The target is the putative cellobiose specific transporter phosphotransferase IIB component from Sodalis.

Target sequence: MTKILICCISGTTATMLAKKINKLARDQNRDIITSATGQDNFAIAAPLYDAFLIGPHITYKLNYFSSLIPDHKPIKVINGSDYITMNAEKILNDFIAGQTPVS

Starting nanobody, numbered sequentially: QVQLQESGGGLVQAGGSLRLSCATSTHLSDNYTMAWFRQAPGKEREFVAVLVFSSGGTDYANSVKNRFTISRDNAKNTVYLQMNSLKPEDTAVYYCAAGNSWYGNVRPGRYANWGQGTQVTVSS

Structure prediction before any mutation:
């Protein structure tokens, strides 16, 4: 089970996106679960997760967010157009394509 | 294989400005992140600035915030670091780096492609 945390400004958009991604993951039989948070709760939530997706409008906090997670855990800023259109399929497929198999 | 080449380094007095350039051998897709790092003698390579291609967003180390600006010219396959209000503490070899966005955070070990570096020396 890979646990993904999506972070945006308030968490509202991230919550909607997480629901779409979770439905796709279930439909594809993928061992992935996604949760959402706002930027103010990232530090508290981050230890519970394996990978991190950052909303494009808070890219300016990337250094701060990276400092709160172990170096081995991946973090990515979501593509701006994919985020605006809520393209959950592209976002999930990009995550899967970017993963290094765990040995 | 993406090759990166830095240029624009040199000697400058404190308070001065320099613009570093990092040319890439090919056009880099929106899946890339590019960053500048620097290394002073006897110190670890440290993060300076990052540009995330997919969002157009940037971030900076606290020590350079409001003085340095990272930018991109897609037509020229080049990323820039505009360095203003330079201090002696900014003296270092500056490296550009490019990586796939998933592991291209602010950590130097996450970047697969590096330039050879350009020296910046800031005299007091």
């Amino acid at each position: 089970m890979t646990k993904i945390l999506i972070c945006c400004i308030s968490g509202t958009t991230a919550t909607m996106l997480a629901k779409k991604i979770n439905k796709l993951a279930r439909d594809q039989n993928r061992d992935i679960i996604t949760s959402a948070t706002g930027q103010d709760n990232f530090a508290i939530a981050a230890p519970l997760y394996d990978a991190f997706l950052i909303g494009p409008h808070i890219t300016y906090k990337l250094n701060y967010f990276s400092s709160l997670i172990p170096d081995h855990k991946p973090i990515k800023v979501i593509n701006g157009s994919d985020y605006i259109t809520m393209n959950a399929e592209k976002i999930l497929n990009d995550f899967i394509a970017g993963q290094t198999p765990v040995s | 294989q993406v090759q990166l080449q830095e240029s624009g380094g040199g000697l400058v007095q404190a308070g001065g400005s320099l613009r570093l350039s990092c040319a890439t051998s090919t056009h880099l897709s929106d899946n890339y992140t590019m960053a500048w790092f620097r290394q002073a003698p006897g110190k670890e390579r440290e993060f300076v600035a990052v540009l995330v291609f997919s969002s157009g967003g940037t971030d900076y180390a606290n020590s350079v915030k409001n003085r340095f600006t990272i930018s991109r010219d897609n037509a020229k396959n080049t990323v820039y670091l505009q360095m203003n209000s330079l201090k002696p503490e900014d003296t270092a070899v500056y490296y550009c780096a490019a990586g796939n966005s998933w592991y291209g955070n602010v950590r130097p070990g996450r970047y697969a492609n590096w330039g050879q570096g350009t020296q910046v020396t800031v005299s007091s």

All structures and changes in binding described here are computed predictions, not measurements.

## Design 1: S101G

In the binder's CDR3, S101 rests against target K76. What does removing its side chain do?

S101G ranks better and is kept. Glycine only grazes the target, but binder N100 gains a backbone hydrogen bond to target K76, perhaps because the loop settles more freely.

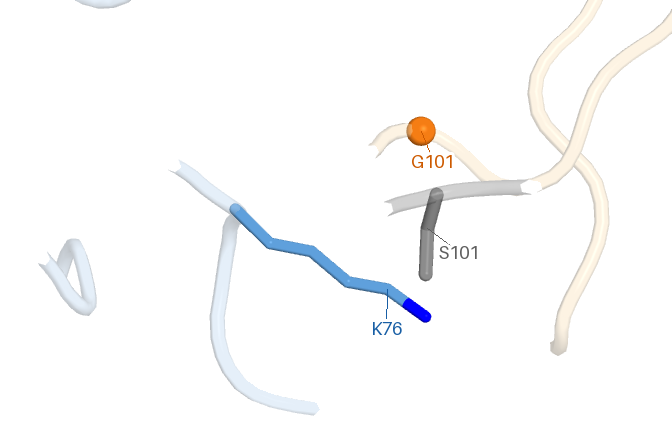
S101G beside target K76, with the old side chain gray, the new residue orange and the target blue. These views use one predicted model apiece and draw its polar contacts as dashes; the text follows the consensus of the predictions, so the two can differ.

## Design 2: D59H+Y103N

Binder D59 hydrogen-bonds to target N63, while Y103 lies along target H72, K73 and P74. How does replacing both fare?

It ranks far worse and is dropped. No reliable binding arrangement emerges, and the two mutations' effects cannot be separated.

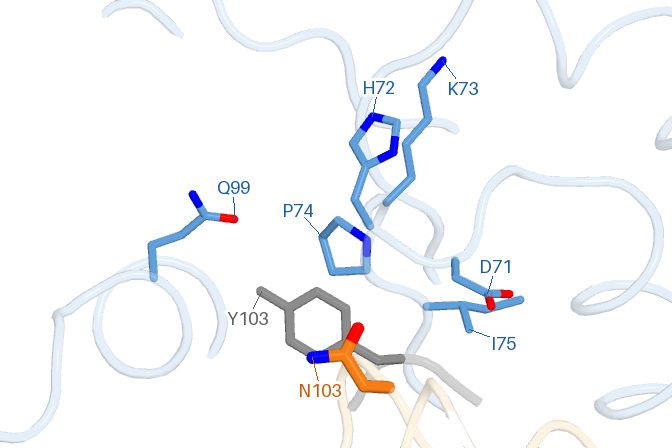
Y103N with target H72, K73, P74 and I75.

## Design 3: S55D

In CDR2, S55 touches target P56 and hydrogen-bonds to target T59. What happens with aspartate?

It is expected to hurt greatly, leaving the binder's placement uncertain. A charge may be costly to bury here.

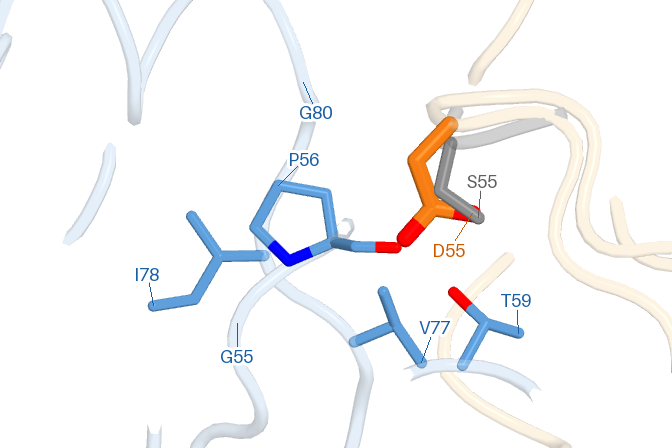
S55D overlaid on the earlier pose, near target P56 and T59.

## Design 4: R107A+R110V

Two CDR3 arginines hold target D71, R107 by a salt bridge and R110 by a hydrogen bond to its backbone. Do nonpolar replacements suit?

They are predicted to be very harmful, with no dependable complex. Losing both hydrogen-bonding side chains probably releases this target loop.

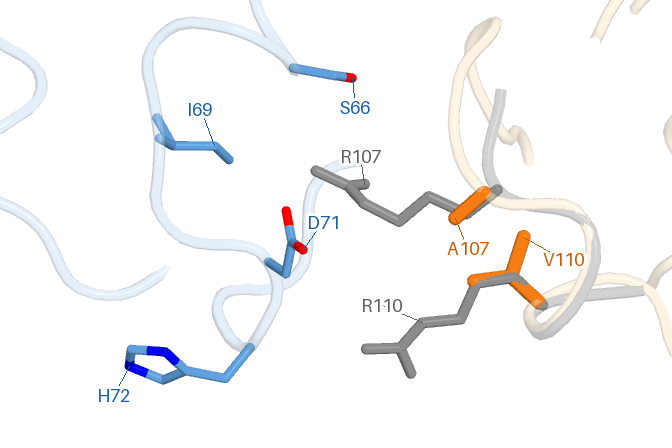
R107A+R110V overlaid on the earlier pose, around target D71.

## Design 5: S55I

What if binder S55, against target P56 and T59, becomes hydrophobic?

S55I ranks far worse and cannot be placed reliably. Since aspartate also fares badly, the site likely favors serine's small size and hydroxyl.

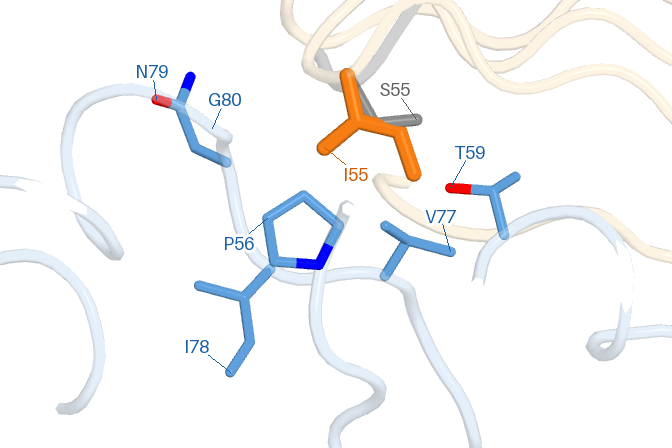
S55I overlaid on the earlier pose, near target P56, T59 and V77.

## Design 6: D30E+S54H+N105F

Binder D30 grazes target N79, S54 contacts target N79 and G80, and N105 meets target L62. What comes of enlarging all three?

The combination is expected to hurt badly, and its docking is unresolved. Crowding is plausible, though no single mutation can be blamed.

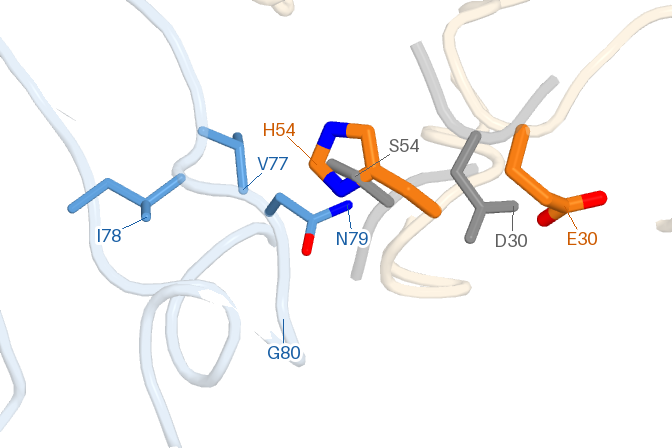
S54H and D30E near target N79 and G80.

## Design 7: T58S

T58 in CDR2 only brushes target T59 and Y60. Does losing a methyl group matter?

T58S ranks far better and joins S101G in the best design so far. Serine makes the same faint contacts, so they do not explain the gain.

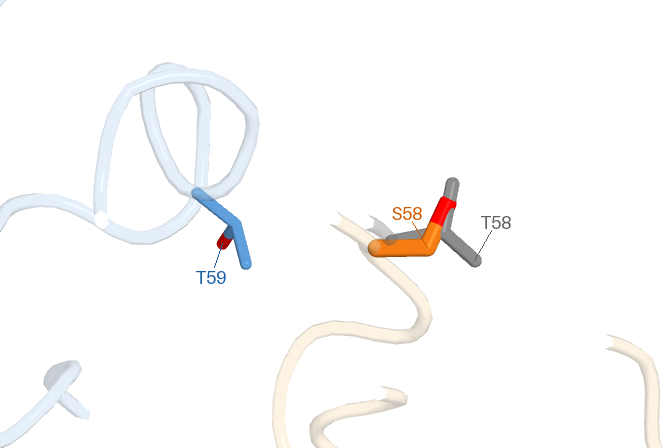
T58S beside target T59.

## Design 8: V106T

Binder V106 leans on target N63. How does similarly shaped threonine compare?

It ranks worse. The contact persists, suggesting that a nonpolar surface suits this spot better than a hydroxyl.

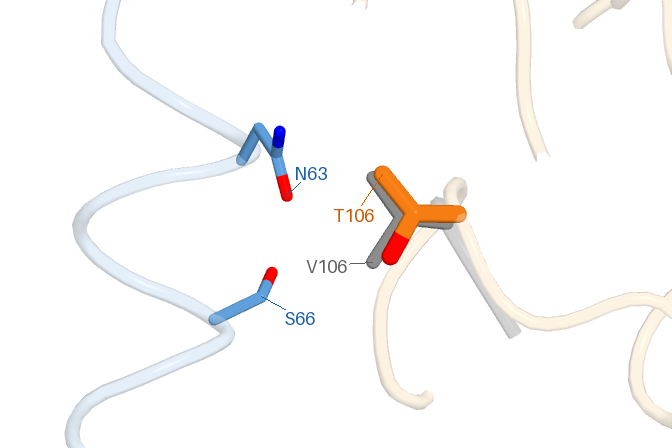
V106T with target N63 and S66.

## Design 9: R107Y

Binder R107 forms a salt bridge with target D71 and hydrogen-bonds to the backbone of target S66. What does tyrosine do?

It is predicted to be harmful. The ring still touches D71 but makes neither polar interaction, which probably accounts for the loss.

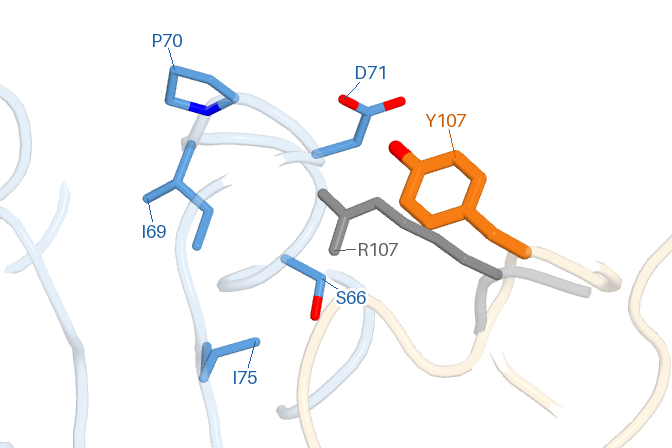
R107Y with target S66 and D71.

## Design 10: S54D+G101K

Binder S54 sits against target N79 and G80, and G101 skims target I75 and K76. What follows from charging both positions?

The design ranks far worse, with no trustworthy arrangement to inspect. Either larger, charged side chain could be responsible.

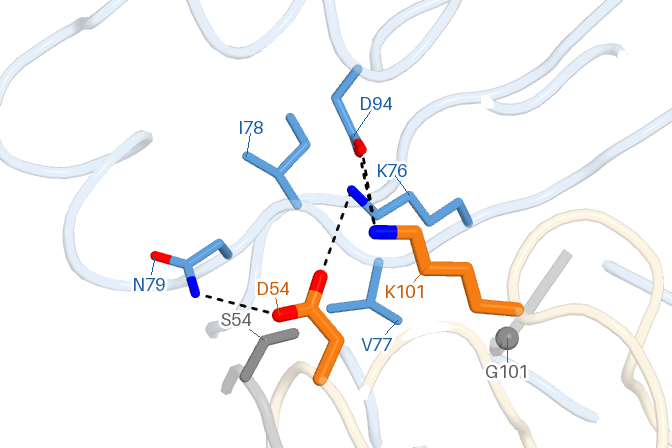
S54D+G101K near target K76, N79 and D94.

## Design 11: G101K

What if only binder G101, beside target I75 and K76, becomes lysine?

This alone is expected to hurt greatly. Lysine finds no steady partner, and binder N100 loses its backbone bond to target K76. Bulk or repulsion from K76 may displace the loop.

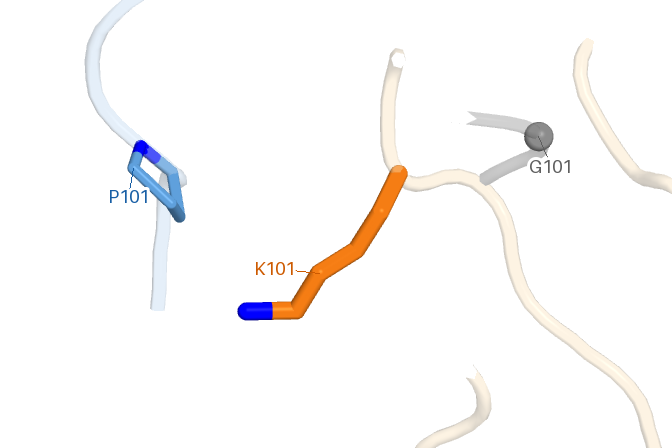
G101K near target P101, with the old binder overlaid on the new pose.

## Design 12: S58Y

Binder S58 lightly touches target T59 and Y60. How does an aromatic ring fare?

S58Y ranks worse, so serine stays. The contacts remain faint and offer no explanation.

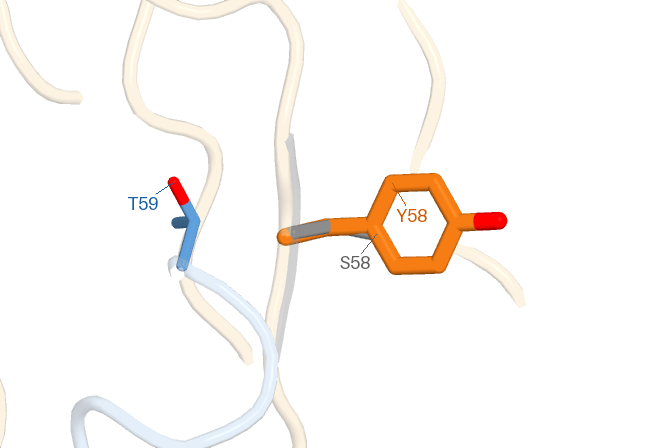
S58Y beside target T59.

## Design 13: S54G+S58E+G101Y

Binder S54 contacts target N79 and G80, S58 brushes target T59 and Y60, and G101 skims target I75 and K76. What do these mutations do together?

They are predicted to be very harmful. Binder G54 keeps the backbone bond to target G80, and W102 gains a hydrogen bond to target D94, but CDR3 loses its backbone bonds to target I75 and K76. The resemblance to G101K makes tyrosine the likeliest cause.

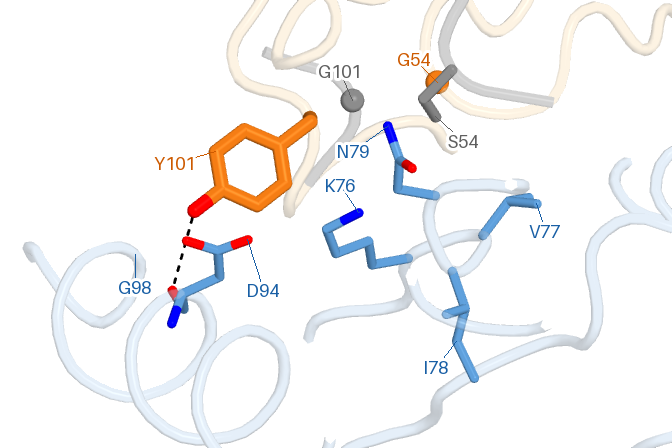
S54G and G101Y with target K76, N79 and D94.

## Design 14: N31D+S54G

N31 in CDR1 has no steady partner, while binder S54 rests on target N79 and bonds to target G80 through its backbone. How does this pair fare?

It is expected to help, and both mutations carry forward. G54 retains the backbone bond, and D31 just reaches target N79 and K90. Attraction to nearby lysines may contribute, but neither mutation is tested alone.

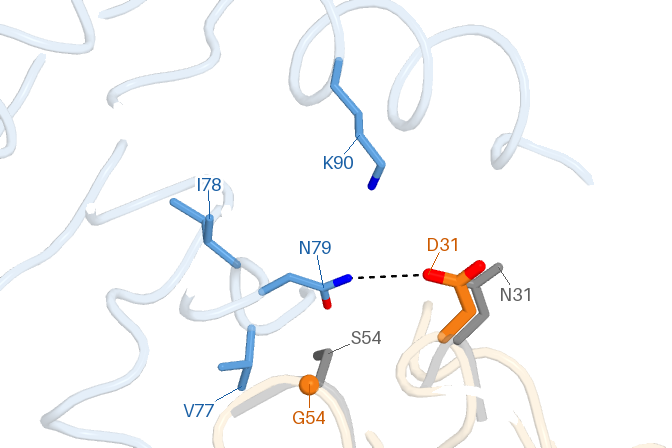
N31D+S54G with target N79 and K90.

## Design 15: N105D+V106T

Binder N105 and V106 touch target L62 and N63, respectively. What does greater polarity bring?

The design ranks worse and is set aside. Both contacts survive, though binder Y103 loses a hydrogen bond to target Q99. V106T, unfavorable alone, could explain the result.

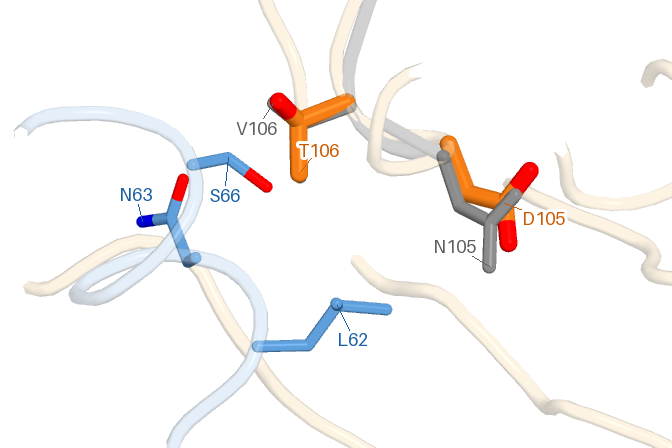
N105D+V106T with target L62, N63 and S66.

## Design 16: M34V+Y103N+N105D

Binder M34 has no steady target contact, Y103 lies along target H72 to I75, and N105 touches target L62. What is the combined effect?

The design ranks better, and all three mutations are kept. N103 gives up tyrosine's contacts and binder R107 loses its salt bridge. However, D105 now meets target I75, binder W102 reaches target A51 and F52, and V106 adds target L62. Better hydrophobic packing may outweigh the losses, though no one mutation can be credited.

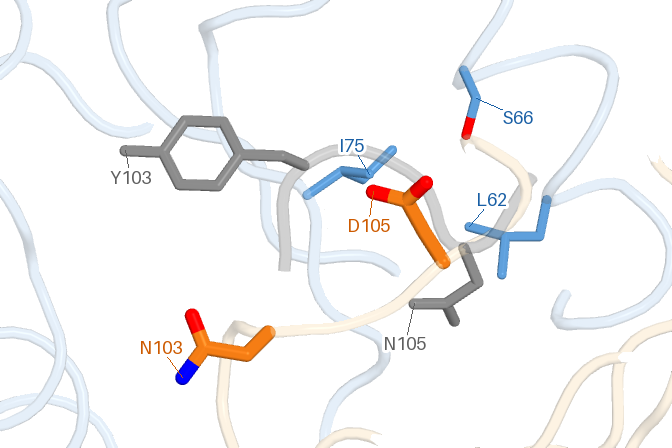
Y103N and N105D near target L62 and I75, with the old binder overlaid on the new pose.

## Design 17: G54Y+D59E

Binder G54 bonds to target G80, while D59 touches target Y60 and bonds to the backbone of target L62 and N63. How do larger residues fare?

They are expected to hurt severely, and no convincing complex results. The ring may crowd the target, or glutamate may overshoot aspartate's bonding position.

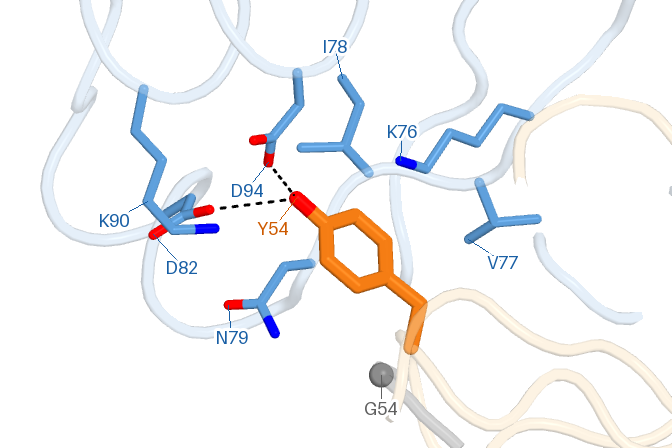
G54Y near target V77, I78 and N79.

## What the predictions favor

Design 16 is the overall best, ranking far better than the start with a confidently predicted interface. It carries N31D+M34V+S54G+T58S+S101G+Y103N+N105D.

Final sequence: QVQLQESGGGLVQAGGSLRLSCATSTHLSDDYTVAWFRQAPGKEREFVAVLVFGSGGSDYANSVKNRFTISRDNAKNTVYLQMNSLKPEDTAVYYCAAGNGWNGDVRPGRYANWGQGTQVTVSS

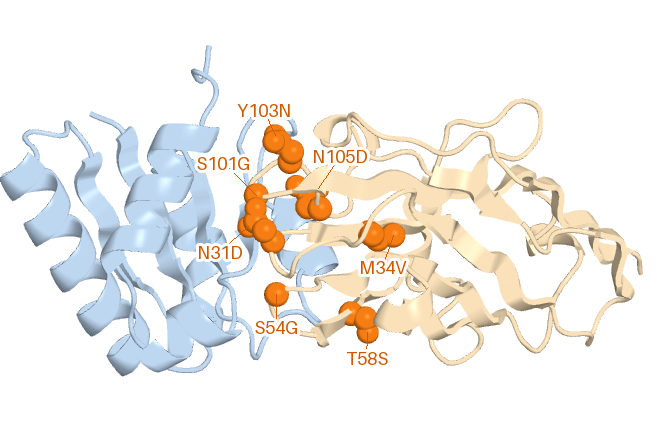
The final complex, with the target pale blue, the binder pale orange and mutated side chains as orange spheres.

The predictions favor a hydrophobic center. Binder W102, never mutated here, nestles among target A51 to L53, P74 to K76 and F95. Nonpolar V106 covers target L62 and N63, while binder F47 meets target N63 and V52 meets target T59 and V77.

Polar contacts surround this center. Binder S55 offers a hydroxyl to target T59, D59 bonds to the backbone of target L62 and N63, and R107 bonds to the backbone of target P70, D71 and K73. Binder D31 forms a salt bridge with target K76, although like-charged target D94 lies close.

Small residues are favored at three binder positions: glycine at 101, serine at 58, and glycine or serine at 54, where larger residues appear only in combinations. The predictions argue against bulk at 101, aspartate or isoleucine at 55, a hydroxyl at 106, and giving up arginine at 107.